Shaping a minibinder against a bacterial YdhG-like domain

A tryptophan on one of the target's strands, with a run of tyrosines for neighbours, is the landmark of this site. Beyond that aromatic patch lie small polar side chains and loops bearing lysine and arginine. The target is a bacterial YdhG-like domain-containing protein, and its partner is a 66-residue minibinder. Nothing here was measured; all structures and outcomes are computed predictions.

Target sequence: MAKTENKTQPTEQDVASFLQQVEPAQKLEDCQQILNMMKKATGAEPKMWGGSIIGFGEYHYQYASGHEGDWFLTGFSPRKQNISVYIMAGFKRYEELMAQLGKYKTGKSCLYINKLEDVDKAVLEELIKLSARYVEENQSGC

Starting binder: MSLETLKKKVLKFVKKQNVDWFEEKNGYWVLSKRGEKVYDKIEKMFEKEGYPKHYDEFFSEFLDNQ

Structure prediction before any mutation:
């Protein structure tokens, strides 16, 4: 098939293979739990986005500039020093959850945790679910 | 330009800013005021070049290499 116009595309390749290289074993276990949370939240199977992001769900974006493509509703990336959790709705509408979540750092749409035991799993799962639903319902609207 | 070339350009910009990225707020860490301003510029740099969703991936990689 012809080369796609999107700059990053999901592949079916090797989520399991990618996760098998995650060390230490506790980090792999943490990633598997996060994967399950995101699968449940979106109803979607995990897919690799680029070289390191495991993404869930999909929507099409189109900017006024003409830039367009596909992106995930939520996802995560095991990194050397943390697990990056992509909360695409951002954090401002979820201040109460963020106050209960535990120990983490945030960028704009990415939550950085050292290990899952540093956060309340039920709160994290709720954050993932609410954000993924918000993005699905609101990113298609102008 | 390619995403990899853009990431290198943005990295050079970011290193020049010499930002203390995080401040603690009630037991959790958020972007500092300066960090938010520089992050906004990063977002706009990625959007301008046709990669409007990639700034968080960039920042995740940047942090991992600190």
């Amino acid at each position: 098939m012809a080369k796609t116009e999107n700059k990053t595309q999901p592949t079916e390749q090797d989520v399991a293979s990618f996760l098998q290289q995650v060390e230490p074993a506790q980090k792999l276990e943490d990633c598997q739990q996060i994967l399950n949370m995101m699968k449940k939240a979106t109803g979607a199977e995990p897919k690799m986005w680029g070289g390191s992001i495991i993404g869930f769900g999909e929507y099409h974006y189109q900017y006024a500039s003409g830039h367009e493509g596909d992106w995930f509703l939520t996802g995560f990336s095991p990194r050397k020093q943390n697990i990056s959790v992509y909360i695409m709705a951002g954090f401002k509408r979820y201040e109460e959850l963020m106050a209960q979540l535990g120990k983490y750092k945030t960028g704009k749409s990415c939550l950085y945790i050292n290990k899952l035991e540093d956060v309340d799993k039920a709160v994290l799962e709720e954050l993932i679910k609410l954000s993924a639903r918000y993005v699905e319902e609101n990113q298609s609207g102008c | 330009m390619s995403l990899e070339t853009l990431k290198k350009k943005v990295l050079k910009f970011v290193k020049k800013q010499n930002v203390d990225w995080f401040e603690e707020k009630n037991g959790y860490w958020v972007l500092s005021k300066r960090g938010e301003k520089v992050y906004d510029k990063i977002e706009k740099m990625f959007e301008k070049e046709g990669y409007p969703k990639h700034y968080d991936e960039f920042f995740s990689e940047f942090l991992d290499n600190q």

The binder's second strand pairs with the backbone of target Y104 and T106, while D40 and E43 in its second helix form salt bridges with target K108. Its third helix runs from the landmark tryptophan, target W71, to the target loop at R79 to Q81. Target residues are always labelled as such, and all others are the binder's. Each variant is made from the template, meaning the best design so far, and compared with it.

The first variant combines Y51→P, in the loop before the third helix, with E61→Q within that helix. Y51 rests against target K7, and E61 only grazes target R79. It scores far below the template and cannot be placed reliably on the target. Proline may force the loop into an unsuitable shape, though the effects of the two mutations cannot be separated.

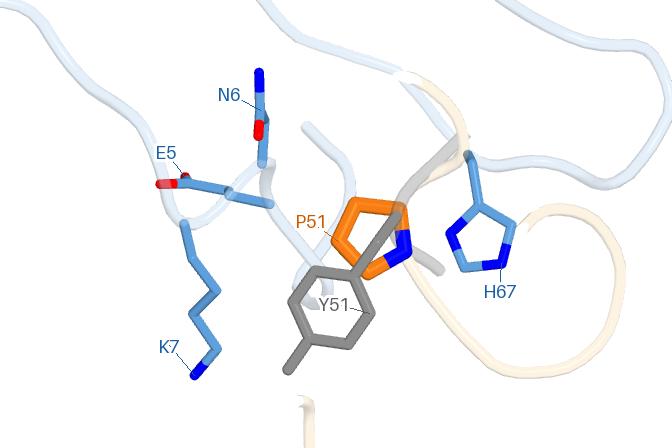
Y51→P near target N6, K7 and H67, with the old side chain in gray, the new one in orange and target residues in blue. The close-ups each come from a single predicted structure, whose polar contacts are dashed; the discussion ignores those that don't recur across predictions.

Next come Y28→W, in the second strand against target A99 and Y104, and E47→Q, in the second helix against target Y63. The ranking is about level, so the template stays. W28 keeps the old contacts and reaches target M98, and the backbone of Q47 hydrogen-bonds to target H67. Added contact evidently need not make a better design.

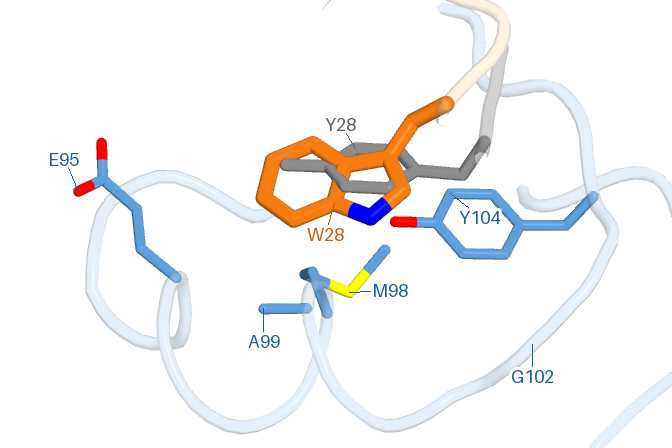
Y28→W beside target M98, A99 and Y104.

F59→Y and L63→A change third-helix residues that both lean on target Y112. Predicted affinity falls sharply, and no dependable binding arrangement emerges. Alanine may leave the target ring poorly covered, or the new hydroxyl may be awkward to bury.

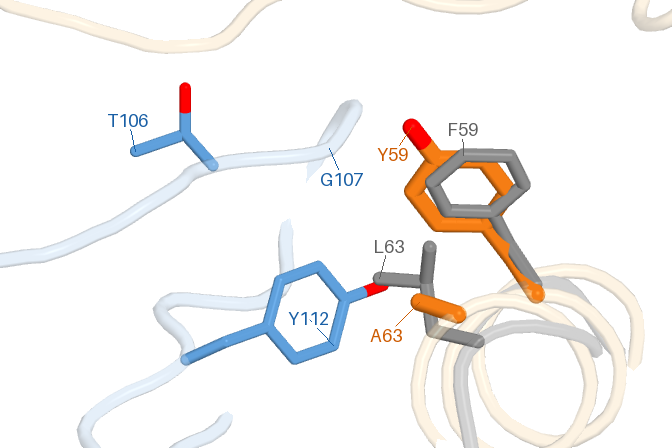
F59→Y and L63→A with target T106, G107 and Y112.

L31→Y, at a strand position touching target G107, is paired with D64→P near the end of the third helix. D64 lies against target R79 and K80 and hydrogen-bonds to the backbone of target K80 and Q81. This variant ranks far worse, and its position is uncertain. Proline cannot make the carboxylate's hydrogen bonds and tends to disturb helices, which makes it a plausible cause.

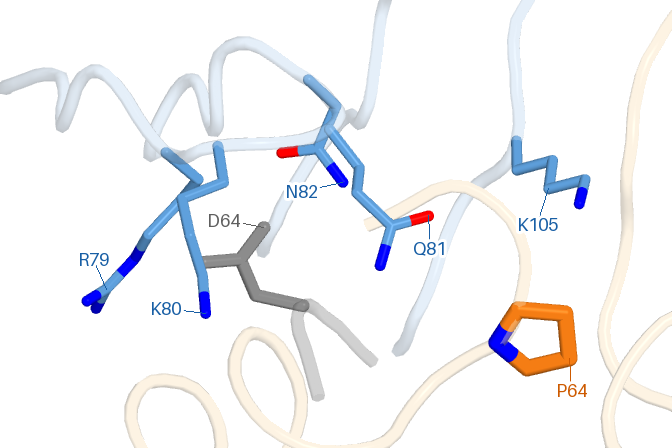
D64→P, laid onto the template's pose, beside target R79, K80, Q81 and N82.

Another variant takes K53→L with D64→K. In the third helix, K53 lies along target Y61 and W71 and hydrogen-bonds to target Y59, while D64 holds the backbone of target K80 and Q81. The pair ranks far lower, with no trustworthy placement. Leucine lacks a polar tip, and lysine at 64 would bring positive charge to an already basic loop; either could be responsible.

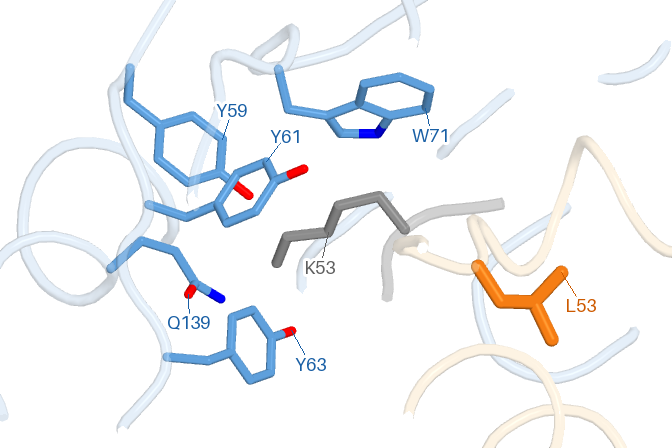
K53→L, laid onto the template's pose, among target Y59, Y61, Y63 and W71.

E47→Y replaces the glutamate against target Y63, and H54→W replaces a third-helix histidine that touches target W71 and hydrogen-bonds to target T8. The variant scores above the template, and both mutations are carried forward. Y47 spreads across target Y63, S65 and H67, hydrogen-bonding to the serine and, through its backbone, to the histidine. W54 fits against target T8, G50 and W71. Nearby, K53 gains a hydrogen bond to target Y63, and E57 gains one to target S52 along with a salt bridge to target R79. The larger rings probably fill the aromatic patch better, although neither can be credited alone.

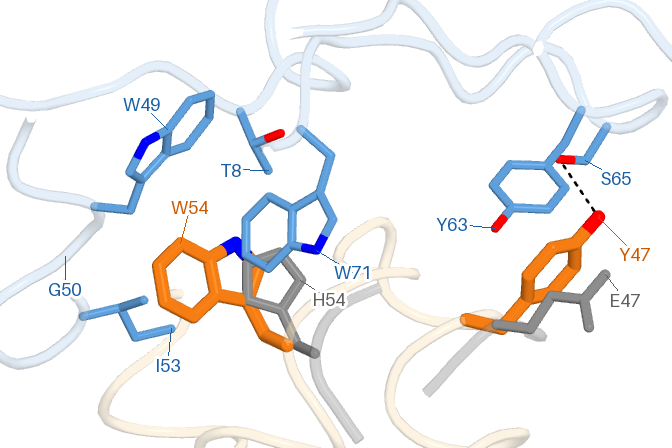
H54→W and E47→Y with target T8, G50, Y63, S65 and W71.

E57→I and E61→Y follow. Besides its bonds to target S52 and R79, E57 touches target I53, whereas E61 hardly reaches target R79. The result is a large fall in predicted affinity. I57 nestles against target I53, W71 and Y86 but makes none of the polar bonds, and Y61 remains peripheral. Hydrophobic contact seems a poor substitute for a carboxylate between a serine and an arginine.

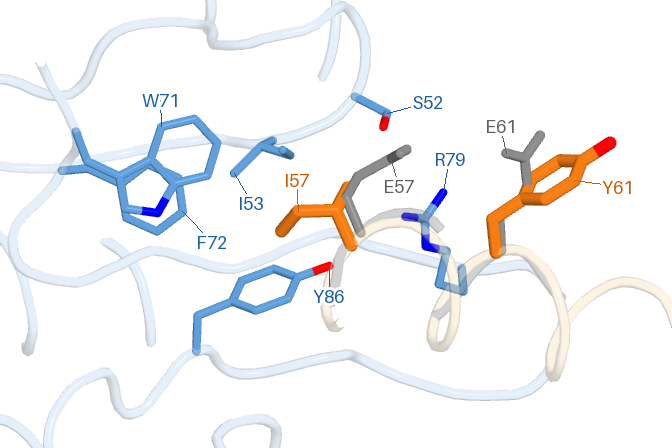
E57→I and E61→Y with target S52, I53, W71, R79 and Y86.

K53→P and W54→F alter adjacent residues that both touch target W71. K53 also contacts target Y61 and bonds to target Y59 and Y63, while W54 covers target T8 and G50. This combination ranks much worse. P53 retains only target W71, and F54 only target G50. Y47 also loses its bond to target S65, and E57 its salt bridge, suggesting that the smaller side chains loosen the surrounding interface.

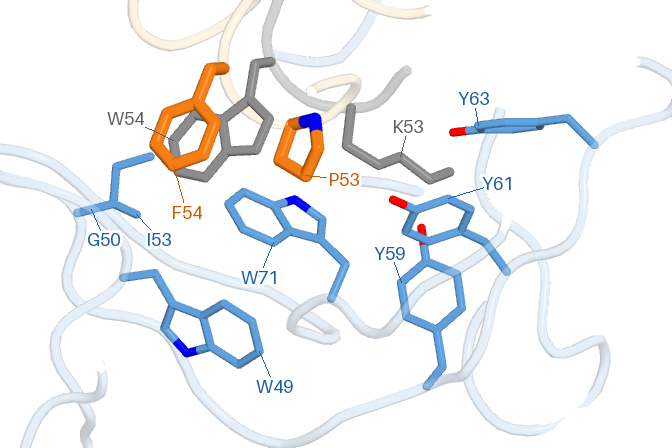
W54→F and K53→P with target G50, Y59, Y61, Y63 and W71.

With K53→R and D64→S, the changes fall on the lysine among the target's tyrosines and the aspartate bonded to the backbone of target K80 and Q81. The variant scores far below the template. R53 keeps the ring contacts and the bond to target Y63, but not that to target Y59. S64 touches target R79 and Y112 and bonds through its backbone to target N82, giving up the aspartate's hydrogen bonds. The fit may depend on exact length and geometry as well as polarity.

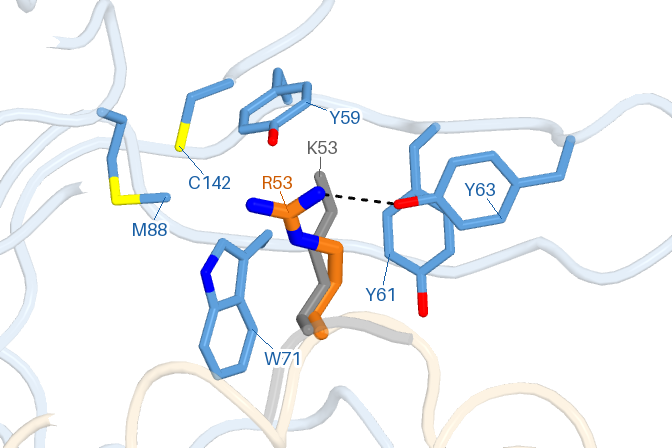
K53→R among target Y59, Y61, Y63 and W71.

W29→Y changes a strand residue that lies on target K105 and pairs with the backbone of target T106. It comes with D56→N, in the third helix against target Y86. Predicted affinity rises, and this becomes the template. Y29 does what the tryptophan did, as suits a pairing made through the backbone. N56 stays on target Y86 and hydrogen-bonds to target S109, as D56 did in the starting design, and K53 now bonds to the backbone of target G141 and C142. A neutral amide may sit more comfortably near the end of the target chain, but its contribution is not isolated.

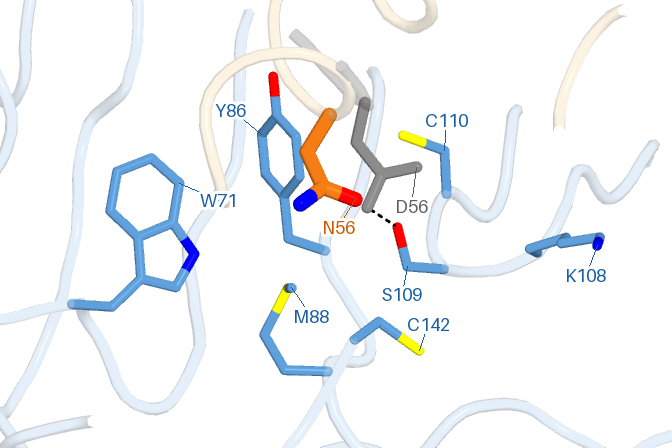
D56→N with target Y86, S109 and C142.

Y51→F removes the hydroxyl from the loop residue against target K7, and F59→M replaces a ring whose backbone hydrogen-bonds to target Y112. The variant ranks higher, so both mutations join the template. F51 has no persistent contact with the target, and M59 keeps the same backbone bond. The contacts do not explain the gain.

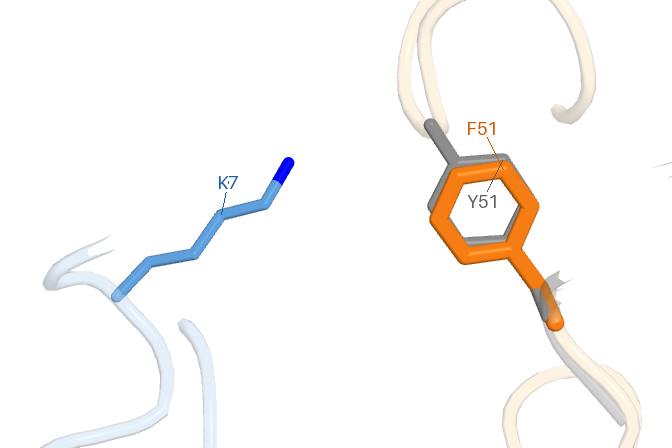
Y51→F beside target K7.

Y47→E restores the original glutamate where tyrosine spans target Y63, S65 and H67, and W54→F shrinks the ring now lying on target W49, G50 and W71. Together they score far below the template. E47 keeps target Y63 and the backbone bond to target H67 but loses target S65, and F54 touches target T8 and W71. K53 also loses its bond to target Y63. This supports the idea that the patch favors broad aromatic coverage, though the two positions have again changed together.

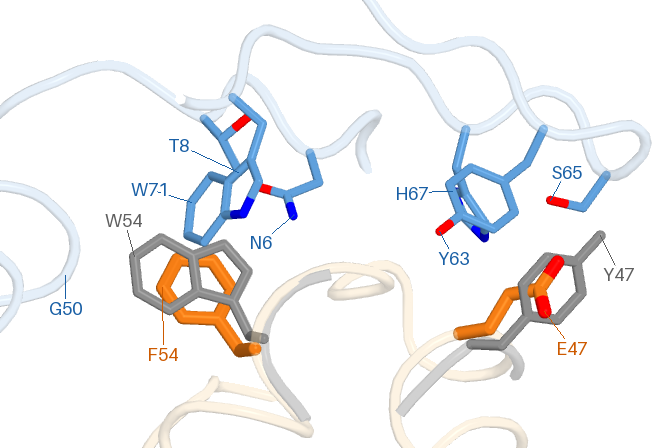
Y47→E and W54→F with target T8, G50, Y63, S65, H67 and W71.

Y28→V shortens the strand residue on target Y104, and D64→W replaces the aspartate, which by now bonds to the backbone of target K80, Q81 and N82. Predicted affinity falls steeply. V28 still touches target Y104, while W64 bonds to target Q81 and stretches over target N82, K105 and Y112. The binder shifts, with P52 leaving target Y61 and Y63 and K53 losing its bond to target Y59. Accommodating the indole at one end of the helix may unseat the other.

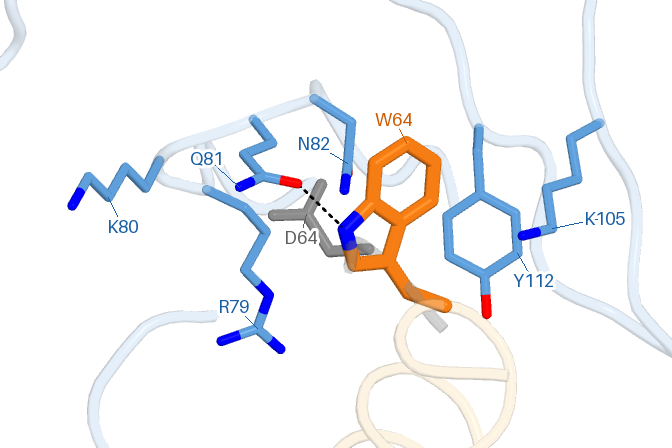
D64→W with target Q81, N82, K105 and Y112.

Y55→D and S60→D both lie in the third helix. Y55 touches target C142, and S60 hydrogen-bonds to target R79, S84 and Y86. The variant ranks far worse, and no reliable complex is predicted. Serine can both donate and accept hydrogen bonds in a tight space, so a larger, charged aspartate may not fit there. Losing the ring at 55 could also contribute.

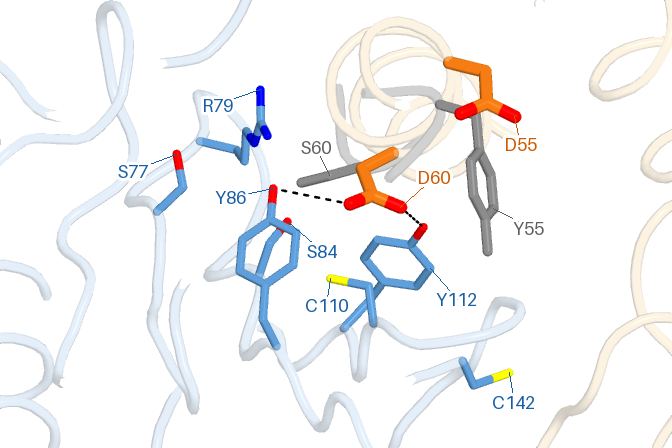
S60→D and Y55→D with target R79, S84, Y86 and C142.

K53→W is tried with D64→L. The lysine bonds to target Y59, Y63, G141 and C142, and the aspartate to the target loop from K80 to N82. This one ranks much lower, leaving the binder's position unresolved. Neither replacement can reproduce those polar networks, a likely reason for the loss even though position 53 has aromatic surroundings.

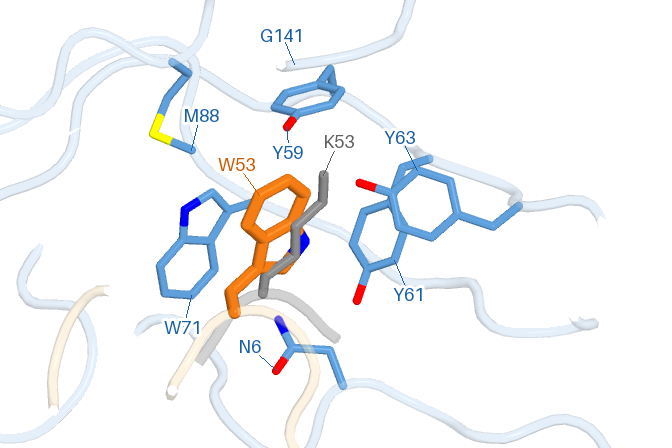
K53→W among target Y59, Y61, Y63, W71 and G141.

L31→F enlarges the strand residue on target G107, and D64→S again replaces the aspartate at the target's K80 to N82 loop. The variant scores below the template. F31 touches target G107 and K108 and pairs with the backbone of target T106. S64 once more meets target R79 and Y112, with a backbone bond to target N82. The drop is milder than when serine accompanied K53→R, hinting that arginine had a cost of its own, although the template and partner mutation both differ.

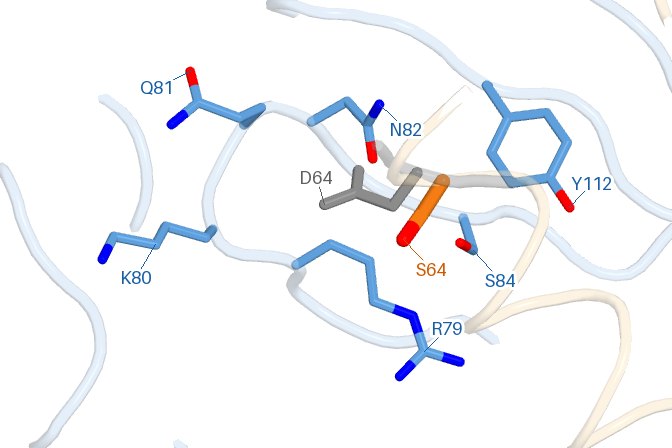
D64→S with target R79, K80, Q81, N82 and Y112.

The best design overall is the template reached with Y51→F and F59→M, which also carries W29→Y, E47→Y, H54→W and D56→N. It ranks far better than the starting binder, and its interface is predicted with confidence.

Final binder: MSLETLKKKVLKFVKKQNVDWFEEKNGYYVLSKRGEKVYDKIEKMFYKEGFPKWYNEFMSEFLDNQ

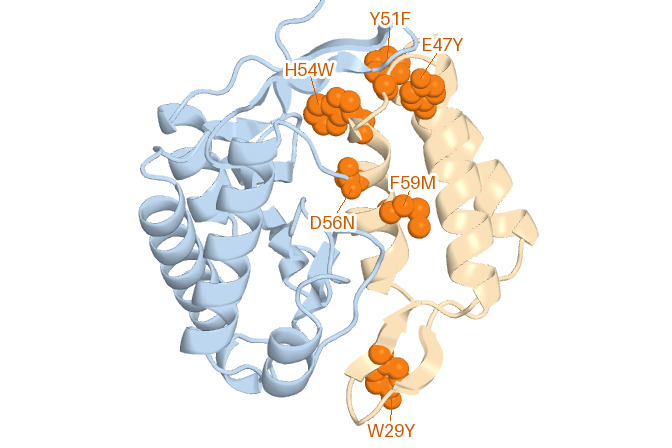
The whole final complex, with the target in pale blue, the binder in pale orange and side chains that differ from the start as orange spheres.

For this target, the predictions favor large aromatics around the aromatic patch: tyrosine at 47 across target Y63, S65 and H67, together with tryptophan at 54 on target W49, G50 and W71. Along the third helix they favor precisely placed polar groups. These are lysine at 53 among the target's tyrosines, glutamate at 57 by target S52 and R79, a small serine at 60 between target R79, S84 and Y86, and aspartate at 64 against the backbone of target K80 to N82. Strand pairing at 29, acids at 40 and 43 facing target K108, and leucine at 63 on target Y112 complete the modelled interface, though those acids were never varied. Y29 with N56, and F51 with M59, are supported only as pairs.

The predictions disfavor proline in or just before the third helix, a smaller ring at 54, and exchanging that helix's hydrogen-bonding K53, E57 or D64 for hydrophobic bulk. Every variant that changes K53 or D64 ranks lower, even with arginine or serine. Because mutations always come in pairs, these recurring patterns are firmer guides than any single substitution.